Biochemist: A cysteine sits in a loop of this site, between an isoleucine and a tyrosine. It belongs to our target, a lipoprotein from Eubacteriales, or possibly one domain of it.

The target sequence is: MTKKIYRTFFLIILLLLSLTSCQSQKNEASKDLTGIPVDISKTESVSIYYGSICYSFYDENKETISNVADLLRGFSLKEVPDGTLDSTTTYQIYFSNSKGQTGAVNVDEKGMFYLPDTKKYYQVDEGTFHLEELKKIYQDSMNAGGFDKSQCLIQ

The starting 75-residue minibinder is: DPYFDAMLKYFRENPDKAAELREIAKEAVQNFTPVTAEDLIDLGVKEEDVPPAFKQNDQGKSWHFLEKLFLALQQ

Predicted complex (target, then binder):
């Protein structure tokens, strides 16, 4: 009787170890990011495009560049293999210098991220993305500039 | 800006190509991809007239350039 119970415990332990090992093996090597990669030290301008409004935010001010870049930090990202963006509610954010692009991210109002450099979709894993602060930066600039929607490239 | 002037002249003289560029740009926005230097060259823009932003795949500067171009073409 005791040997039969011992075999049952042993099999259960082996099964649990196998499940734990499988879960560890199914967890892919870290595809997480600590914020959006932006080379702020080499950045000379920031652009923000919002598909449903089509106002093109553009600024070379270092404080503005830093404020936008700071919104893209303070959280981690986890890959979403079959992600999509809603193009009508997507902010496209680009950082540039004279030689090219120093950072790029697309984020929709549902909190799905797309990184052009990796061609992958992500969601926030830990921390907070302050979308409402991004919207305020974009909308305040649009309103101050007297944006005419008839000038939209798309829509 | 000599790039802007050259492209504005070309697309004013070739309105069918300007319509094609607008459709390429529309698809690029929907797919979150840049309009490329190759796209412009395939439309008949001379390589020396292609702005650096398109050769660098700089989506922000490329969008800014195209937005100004399309506004000027409406006039």
């Amino acid at each position: 009787m005791t040997k039969k119970i011992y075999r049952t415990f042993f099999l259960i332990i082996l099964l649990l170890l196998s499940l734990t090992s499988c879960q560890s093996q199914k967890n892919e090597a870290s595809k997480d990011l600590t914020g959006i990669p932006v080379d702020i030290s080499k950045t000379e301008s920031v652009s923000i495009y919002y598909g449903s409004i089509c106002y093109s935010f553009y600024d070379e001010n270092k404080e503005t560049i830093s404020n936008v870049a700071d919104l893209l930090r303070g959280f981690s990202l986890k890959e979403v293999p079959d992600g999509t963006l809603d193009s009508t509610t997507t902010y496209q954010i680009y950082f540039s210098n004279s030689k090219g692009q120093t950072g790029a991210v697309n984020v929709d109002e549902k909190g799905m991220f797309y990184l052009p450099d990796t061609k992958k979709y992500y969601q926030v894993d830990e921390g907070t993305f302050h979308l409402e602060e991004l919207k305020k930066i974009y909308q305040d600039s649009m309103n101050a500039g007297g944006f005419d929607k008839s000038q939209c490239l798309i829509q | 800006d000599p790039y802007f002037d050259a492209m504005l002249k070309y697309f004013r003289e070739n309105p069918d190509k300007a319509a094609e560029l607008r459709e390429i740009a529309k698809e690029a926005v929907q797919n979150f991809t840049p309009v490329t230097a190759e796209d412009l060259i395939d439309l008949g823009v001379k390589e020396e007239d292609v702005p650096p932003a398109f050769k660098q795949n700089d989506q922000g500067k490329s969008w800014h350039f195209l937005e100004k171009l399309f506004l000027a073409l409406q006039q």

Structural biologist: Every structure and effect on binding here is computed, not measured. Each round mutates the binder and is compared with the reference, the best design so far.

Biochemist: What does Phe32Tyr + Leu71Met do?

Structural biologist: It ranks about the same, so the reference stays. In a binder loop, Phe32 rests against target Leu85, Ser87, Thr90 and Gln92; the more polar tyrosine keeps only Leu85 and Gln92. In helix 5, methionine loosens the contact Leu71 has with target Gln151.

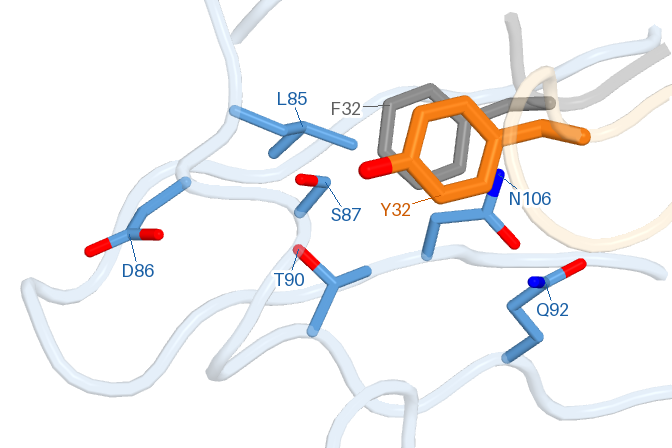
Phe32Tyr near target Leu85 and Gln92, with the old side chain gray, the new one orange and target residues blue. These views use one predicted model apiece and draw its polar contacts as dashes; the text follows the consensus of the predictions, so the two can differ.

Biochemist: And Phe32Leu + Phe70Leu + Leu71Val?

Structural biologist: Again the rank holds, and so does the reference. Both leucines keep the phenylalanines' partners, target Leu153 in the case of position 70, so rings seem dispensable here. The shorter Val71 only grazes target Gln151.

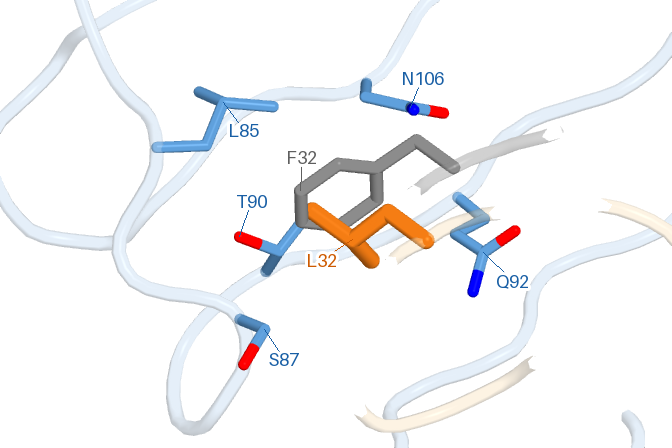
Phe32Leu beside target Leu85, Ser87, Thr90 and Gln92.

Biochemist: How about Lys26Arg + Val29Pro + Phe70Asp?

Structural biologist: That ranks lower. In helix 2, arginine gives up most of the lysine's packing on target Ile154, and proline, which barely reaches the target, may strain the helix. Asp70 hydrogen-bonds to the backbone of target Leu153, but puts a charge beside its greasy side chain.

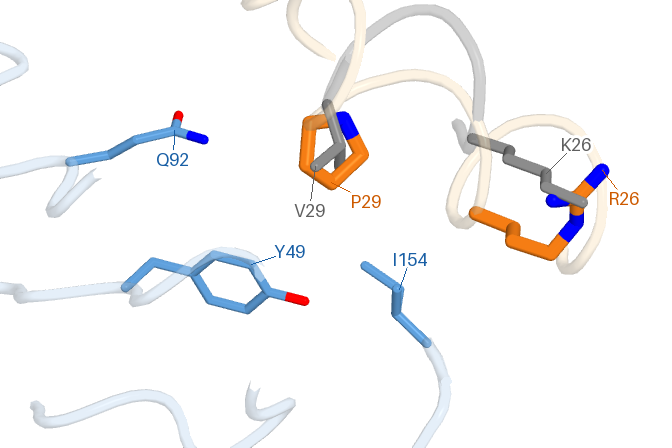
Val29Pro and Lys26Arg near target Tyr49, Gln92 and Ile154.

Biochemist: What comes of Gln59Ile + Trp63Phe + Gln74Arg, all in helix 5?

Structural biologist: It ranks higher and becomes the reference. Ile59 loses the glutamine's hydrogen bond to target Tyr94 but still packs against it. Position 63 moves from target Leu153 to Tyr49, while Arg74, unlike the glutamine, reaches Leu153. Nonpolar packing on the tyrosines may help, though no mutation is isolated.

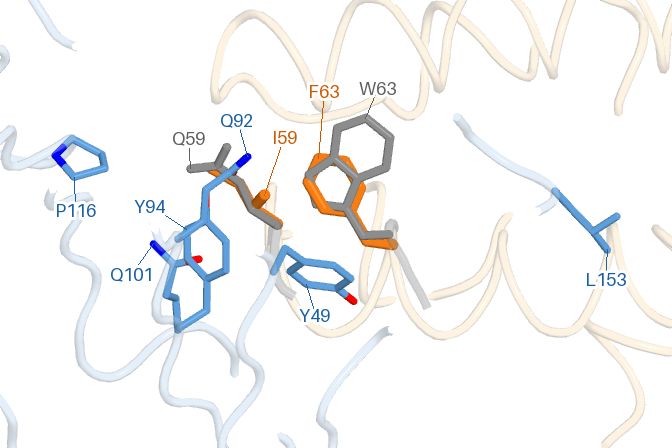
Gln59Ile and Trp63Phe among target Tyr49, Tyr94, Gln101 and Leu153.

Biochemist: And Arg22Lys + Gly60Asn + Phe70Leu?

Structural biologist: Far lower, with no reliable placement on the target. Arg22, in helix 2, is peripheral, and Leu70 is tolerated earlier. I suspect Gly60: it brings helix 5 close to target Ser47, Tyr94 and Gln101, where a side chain may not fit.

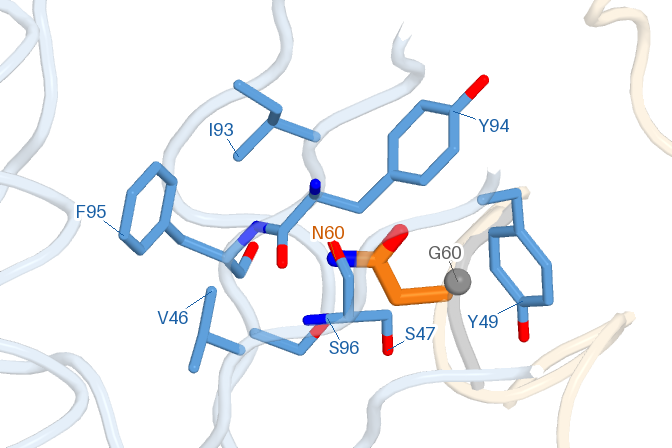
Gly60Asn laid onto the earlier design's pose, near target Ser47, Tyr49 and Tyr94.

Biochemist: Where does Asp58His + Glu67His + Phe70Leu land?

Structural biologist: It also ranks far lower. The binder's loop residue Asp58 and helix residue Glu67 hydrogen-bond to target Ser96 and Ser56, respectively; the histidines touch those serines without bonding to them. Leu70 loses target Ile154. Carboxylates accept hydrogen bonds from hydroxyls well, which may explain the drop.

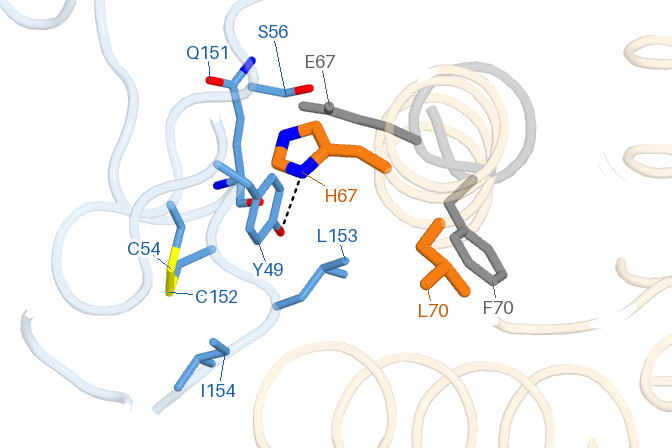
Glu67His and Phe70Leu near target Ser56, Leu153 and Ile154.

Biochemist: What about Tyr3His + Val29Phe + Leu71Lys?

Structural biologist: This ranks higher and is the new reference. Phe29 keeps the valine's backbone hydrogen bond to target Gln92 and leaves Ile154 to spread across Tyr49, Gly51, Ser52, Ile53 and Gln92. That broader cover is the likeliest cause, since position 3 in helix 1 makes no lasting contact and Lys71 lets go of target Leu153.

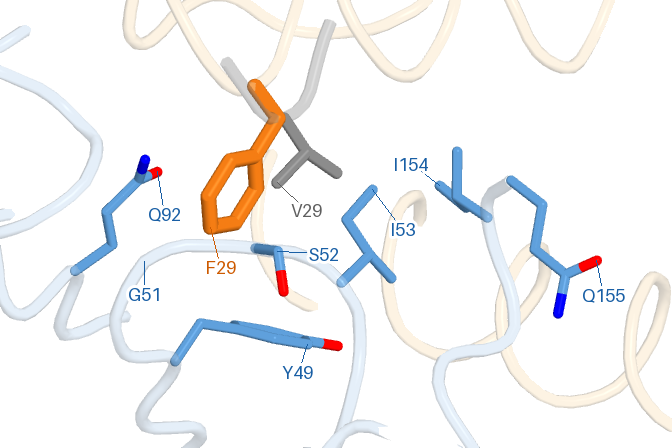
Val29Phe with target Tyr49, Gly51, Ser52, Ile53 and Gln92.

Biochemist: How does Asp58His + Gly60Val + Arg74Met fare?

Structural biologist: It ranks far lower, and no dependable complex emerges. Arg74 only brushes target Gln151, so the likelier causes are losing the hydrogen bonds of Asp58 and forcing a branched valine into the glycine's space.

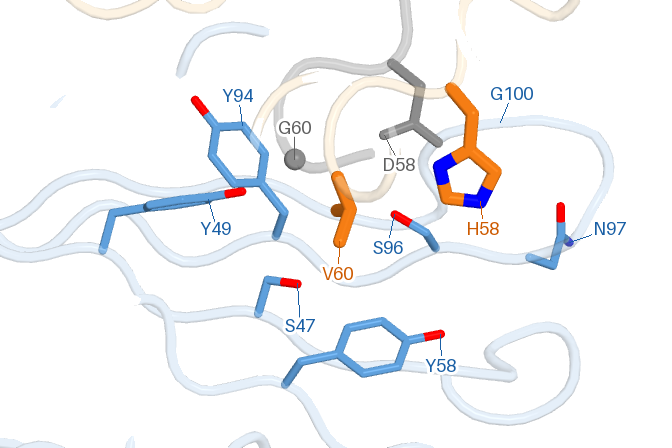
Gly60Val and Asp58His near target Ser47, Tyr49, Tyr94 and Ser96.

Biochemist: And Arg22Gly + Phe29Ile + Arg74Asn?

Structural biologist: Lower than the reference. Positions 22 and 74 are marginal before and after. Ile29 returns to target Ile154 and abandons the patch around Tyr49, suggesting it lacks the ring's reach. Glycine could also destabilize helix 2.

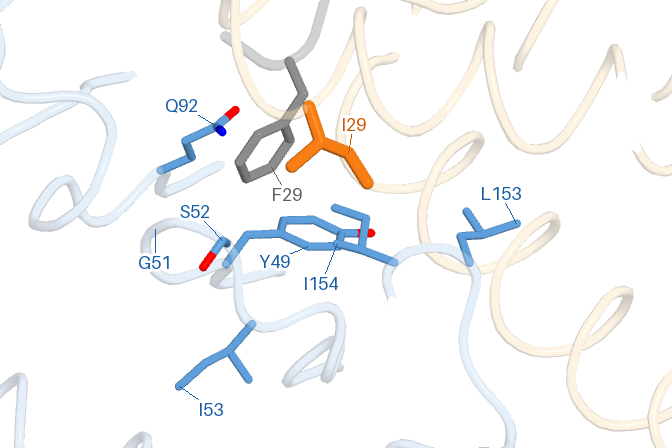
Phe29Ile near target Tyr49, Ile53, Gln92 and Ile154.

Biochemist: What happens with Gln30Leu + Gln56Arg + Arg74Glu?

Structural biologist: The design ranks far lower. Gln56, in helix 4, hydrogen-bonds to the backbone of target Ser98 and Lys99. Arginine loses those bonds and brings positive charge near the lysine, which may be unfavorable. Leu30 also slips from target Ser87, while Glu74 stays peripheral.

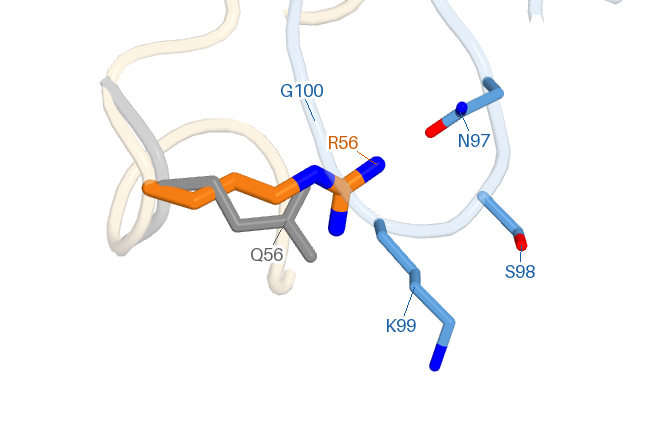
Gln56Arg beside target Ser98, Lys99 and Gly100.

Biochemist: And Phe29His + Gly60Val + Glu67Tyr?

Structural biologist: Far lower, without a trustworthy binding position. The changes make the ring at 29 more polar, fill the glycine's space and remove the carboxylate that bonds to target Ser56. Any could contribute, but replacing Gly60 is what all the unplaced variants share.

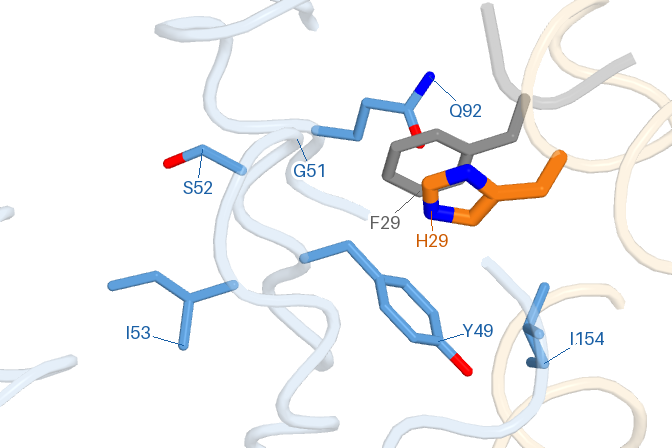
Phe29His near target Tyr49, Ile53 and Gln92.

Biochemist: What does Glu20Gln + Val50Ile give?

Structural biologist: It ranks higher and takes over as the reference. Neither position, in helix 2 and a loop respectively, steadily touches the target before or after. Elsewhere, binder Phe29, Phe63 and Glu67 gain packing on target Ser87, Tyr94 and Cys54, in that order. The effect is presumably indirect; the contacts don't show how it arises.

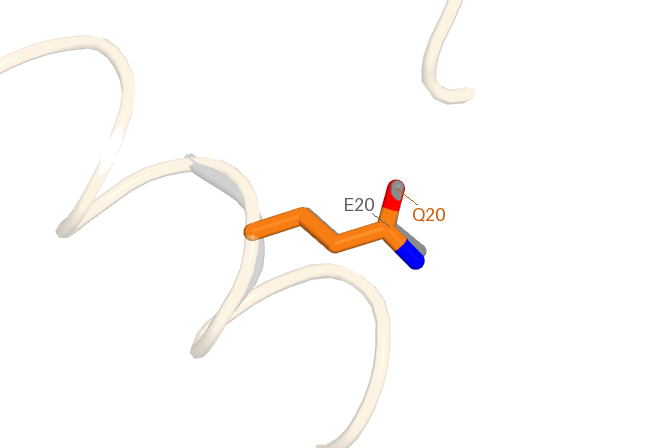
Glu20Gln, with no target residue close enough to draw.

Biochemist: How about Asp58Arg + Arg74Gln?

Structural biologist: That pair ranks far lower. Arg58 finds the backbone of target Asn97 but loses the aspartate's hydrogen bonds to Ser96 and the Gln101 backbone. A long donor seems a poor substitute for a short acceptor. Gln74 also drifts from target Gln151.

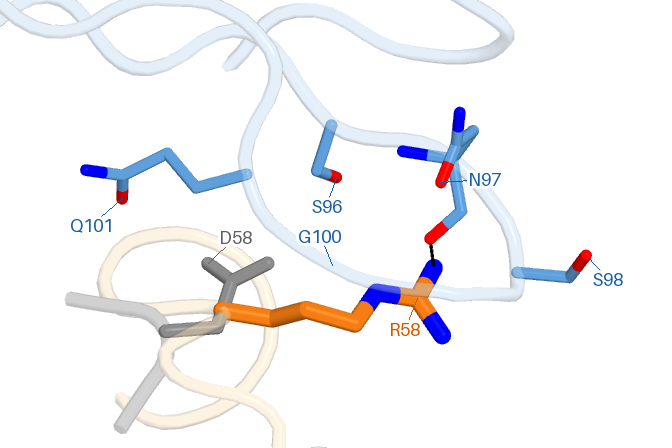
Asp58Arg among target Ser96, Asn97, Gly100 and Gln101.

Biochemist: And Ile59Gln + Arg74Gln?

Structural biologist: It ranks level with the reference, which stays. Gln59 trades packing on target Pro116 for a hydrogen bond to Gln101, and Gln74 rests on target Gln151 as arginine does. This points to Asp58Arg for the previous drop, and indirectly to Trp63Phe for the earlier gain in helix 5.

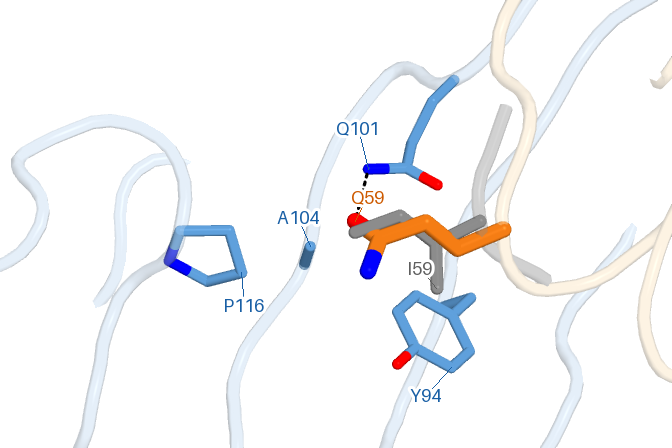
Ile59Gln near target Tyr94, Gln101 and Pro116.

Biochemist: What of Asp16Glu + Glu38Gln + Lys55Phe?

Structural biologist: The rank is lower. These positions, in helices 2, 3 and 4, make no stable target contact in either form. Binder Phe29 loses target Ser87, Phe63 loses Tyr94 and Asp58 loses its bond to the Gln101 backbone, but why is unclear.

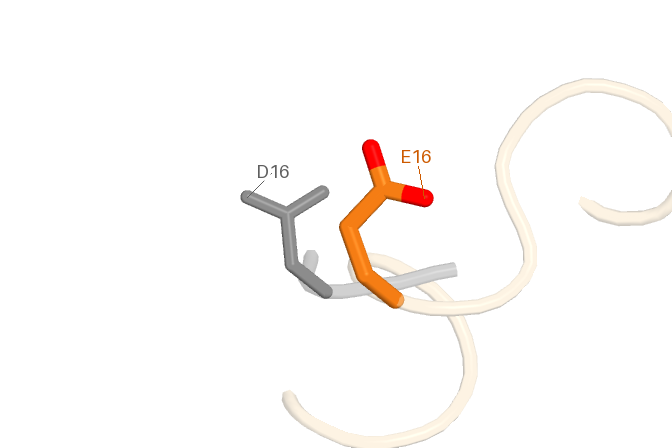
Asp16Glu, with no target residue within drawing range.

Biochemist: And Asp58Ala + Arg74Met?

Structural biologist: It ranks far lower. Met74 preserves the packing on target Gln151, whereas Ala58 merely touches target Gly100 and loses the aspartate's hydrogen bonds. Since even a small replacement fares poorly, the carboxylate itself probably matters.

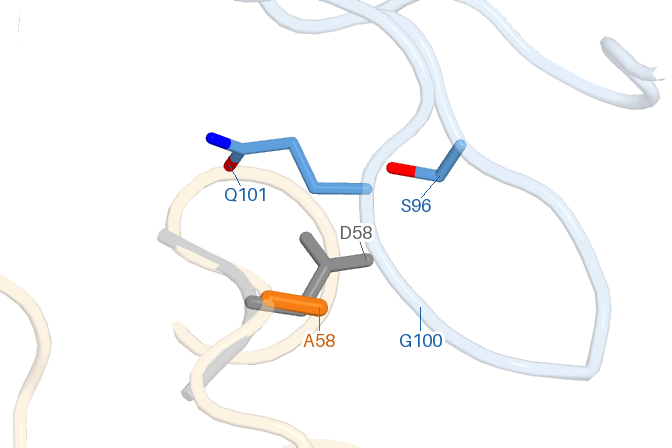
Asp58Ala near target Ser96, Gly100 and Gln101.

Biochemist: How does Phe32Leu + Gln56Arg + Phe63Tyr do?

Structural biologist: Far lower. Phe32 by now also reaches target Asn106 and Tyr114, and leucine keeps only Leu85 and Gln92. Arg56 swaps a backbone bond with target Ser98 for one with Lys99, while Tyr63 keeps the phenylalanine's packing. Leu32 is tolerated earlier, so Arg56 is suspect, though the ring may matter more in this reference.

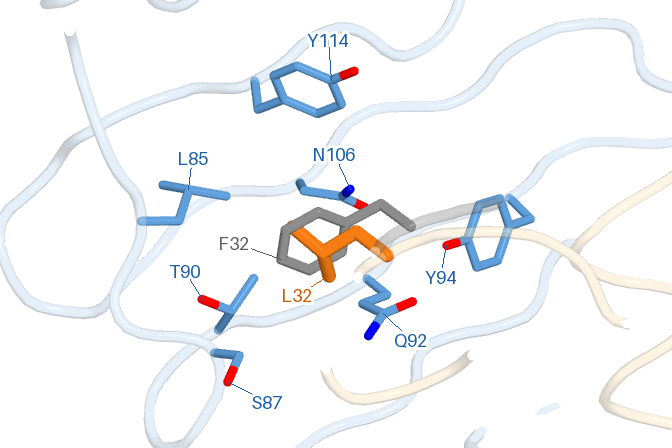
Phe32Leu near target Leu85, Gln92, Asn106 and Tyr114.

Biochemist: Which design is best overall?

Structural biologist: The one carrying Tyr3His + Glu20Gln + Val29Phe + Val50Ile + Gln59Ile + Trp63Phe + Leu71Lys + Gln74Arg. It ranks far higher than the start, and its predicted interface is confident.

Its sequence is: DPHFDAMLKYFRENPDKAAQLREIAKEAFQNFTPVTAEDLIDLGVKEEDIPPAFKQNDIGKSFHFLEKLFKALRQ

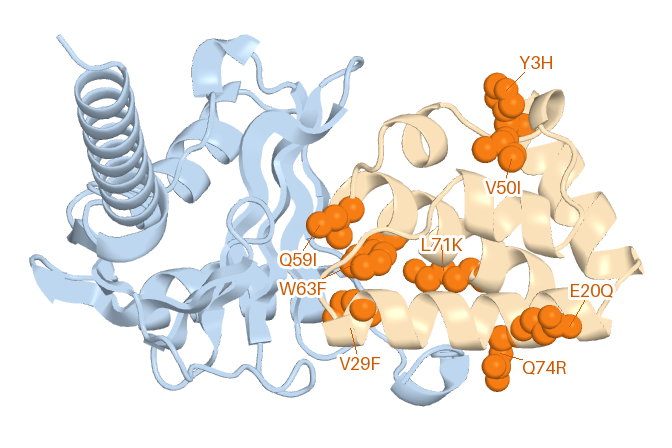
The final complex, with the target pale blue, the binder pale orange and side chains that differ from the start as orange spheres.

Biochemist: So what does this target want from a binder?

Structural biologist: The predictions favor phenylalanines at binder positions 29 and 63, covering target Tyr49 and Ile53, and a nonpolar side chain at 32, against Leu85 and Gln92. They favor polar partners nearby: Asp58 for target Ser96, Glu67 for Ser56 and Gln56 for the Ser98 backbone. Position 59 accepts isoleucine or glutamine, 70 seems to suit a hydrophobic residue, and 71 and 74 look forgiving. Although the evidence comes from combined mutations, the predictions argue against any side chain at 60, replacing Asp58 or Glu67, arginine at 56 and giving up Phe29.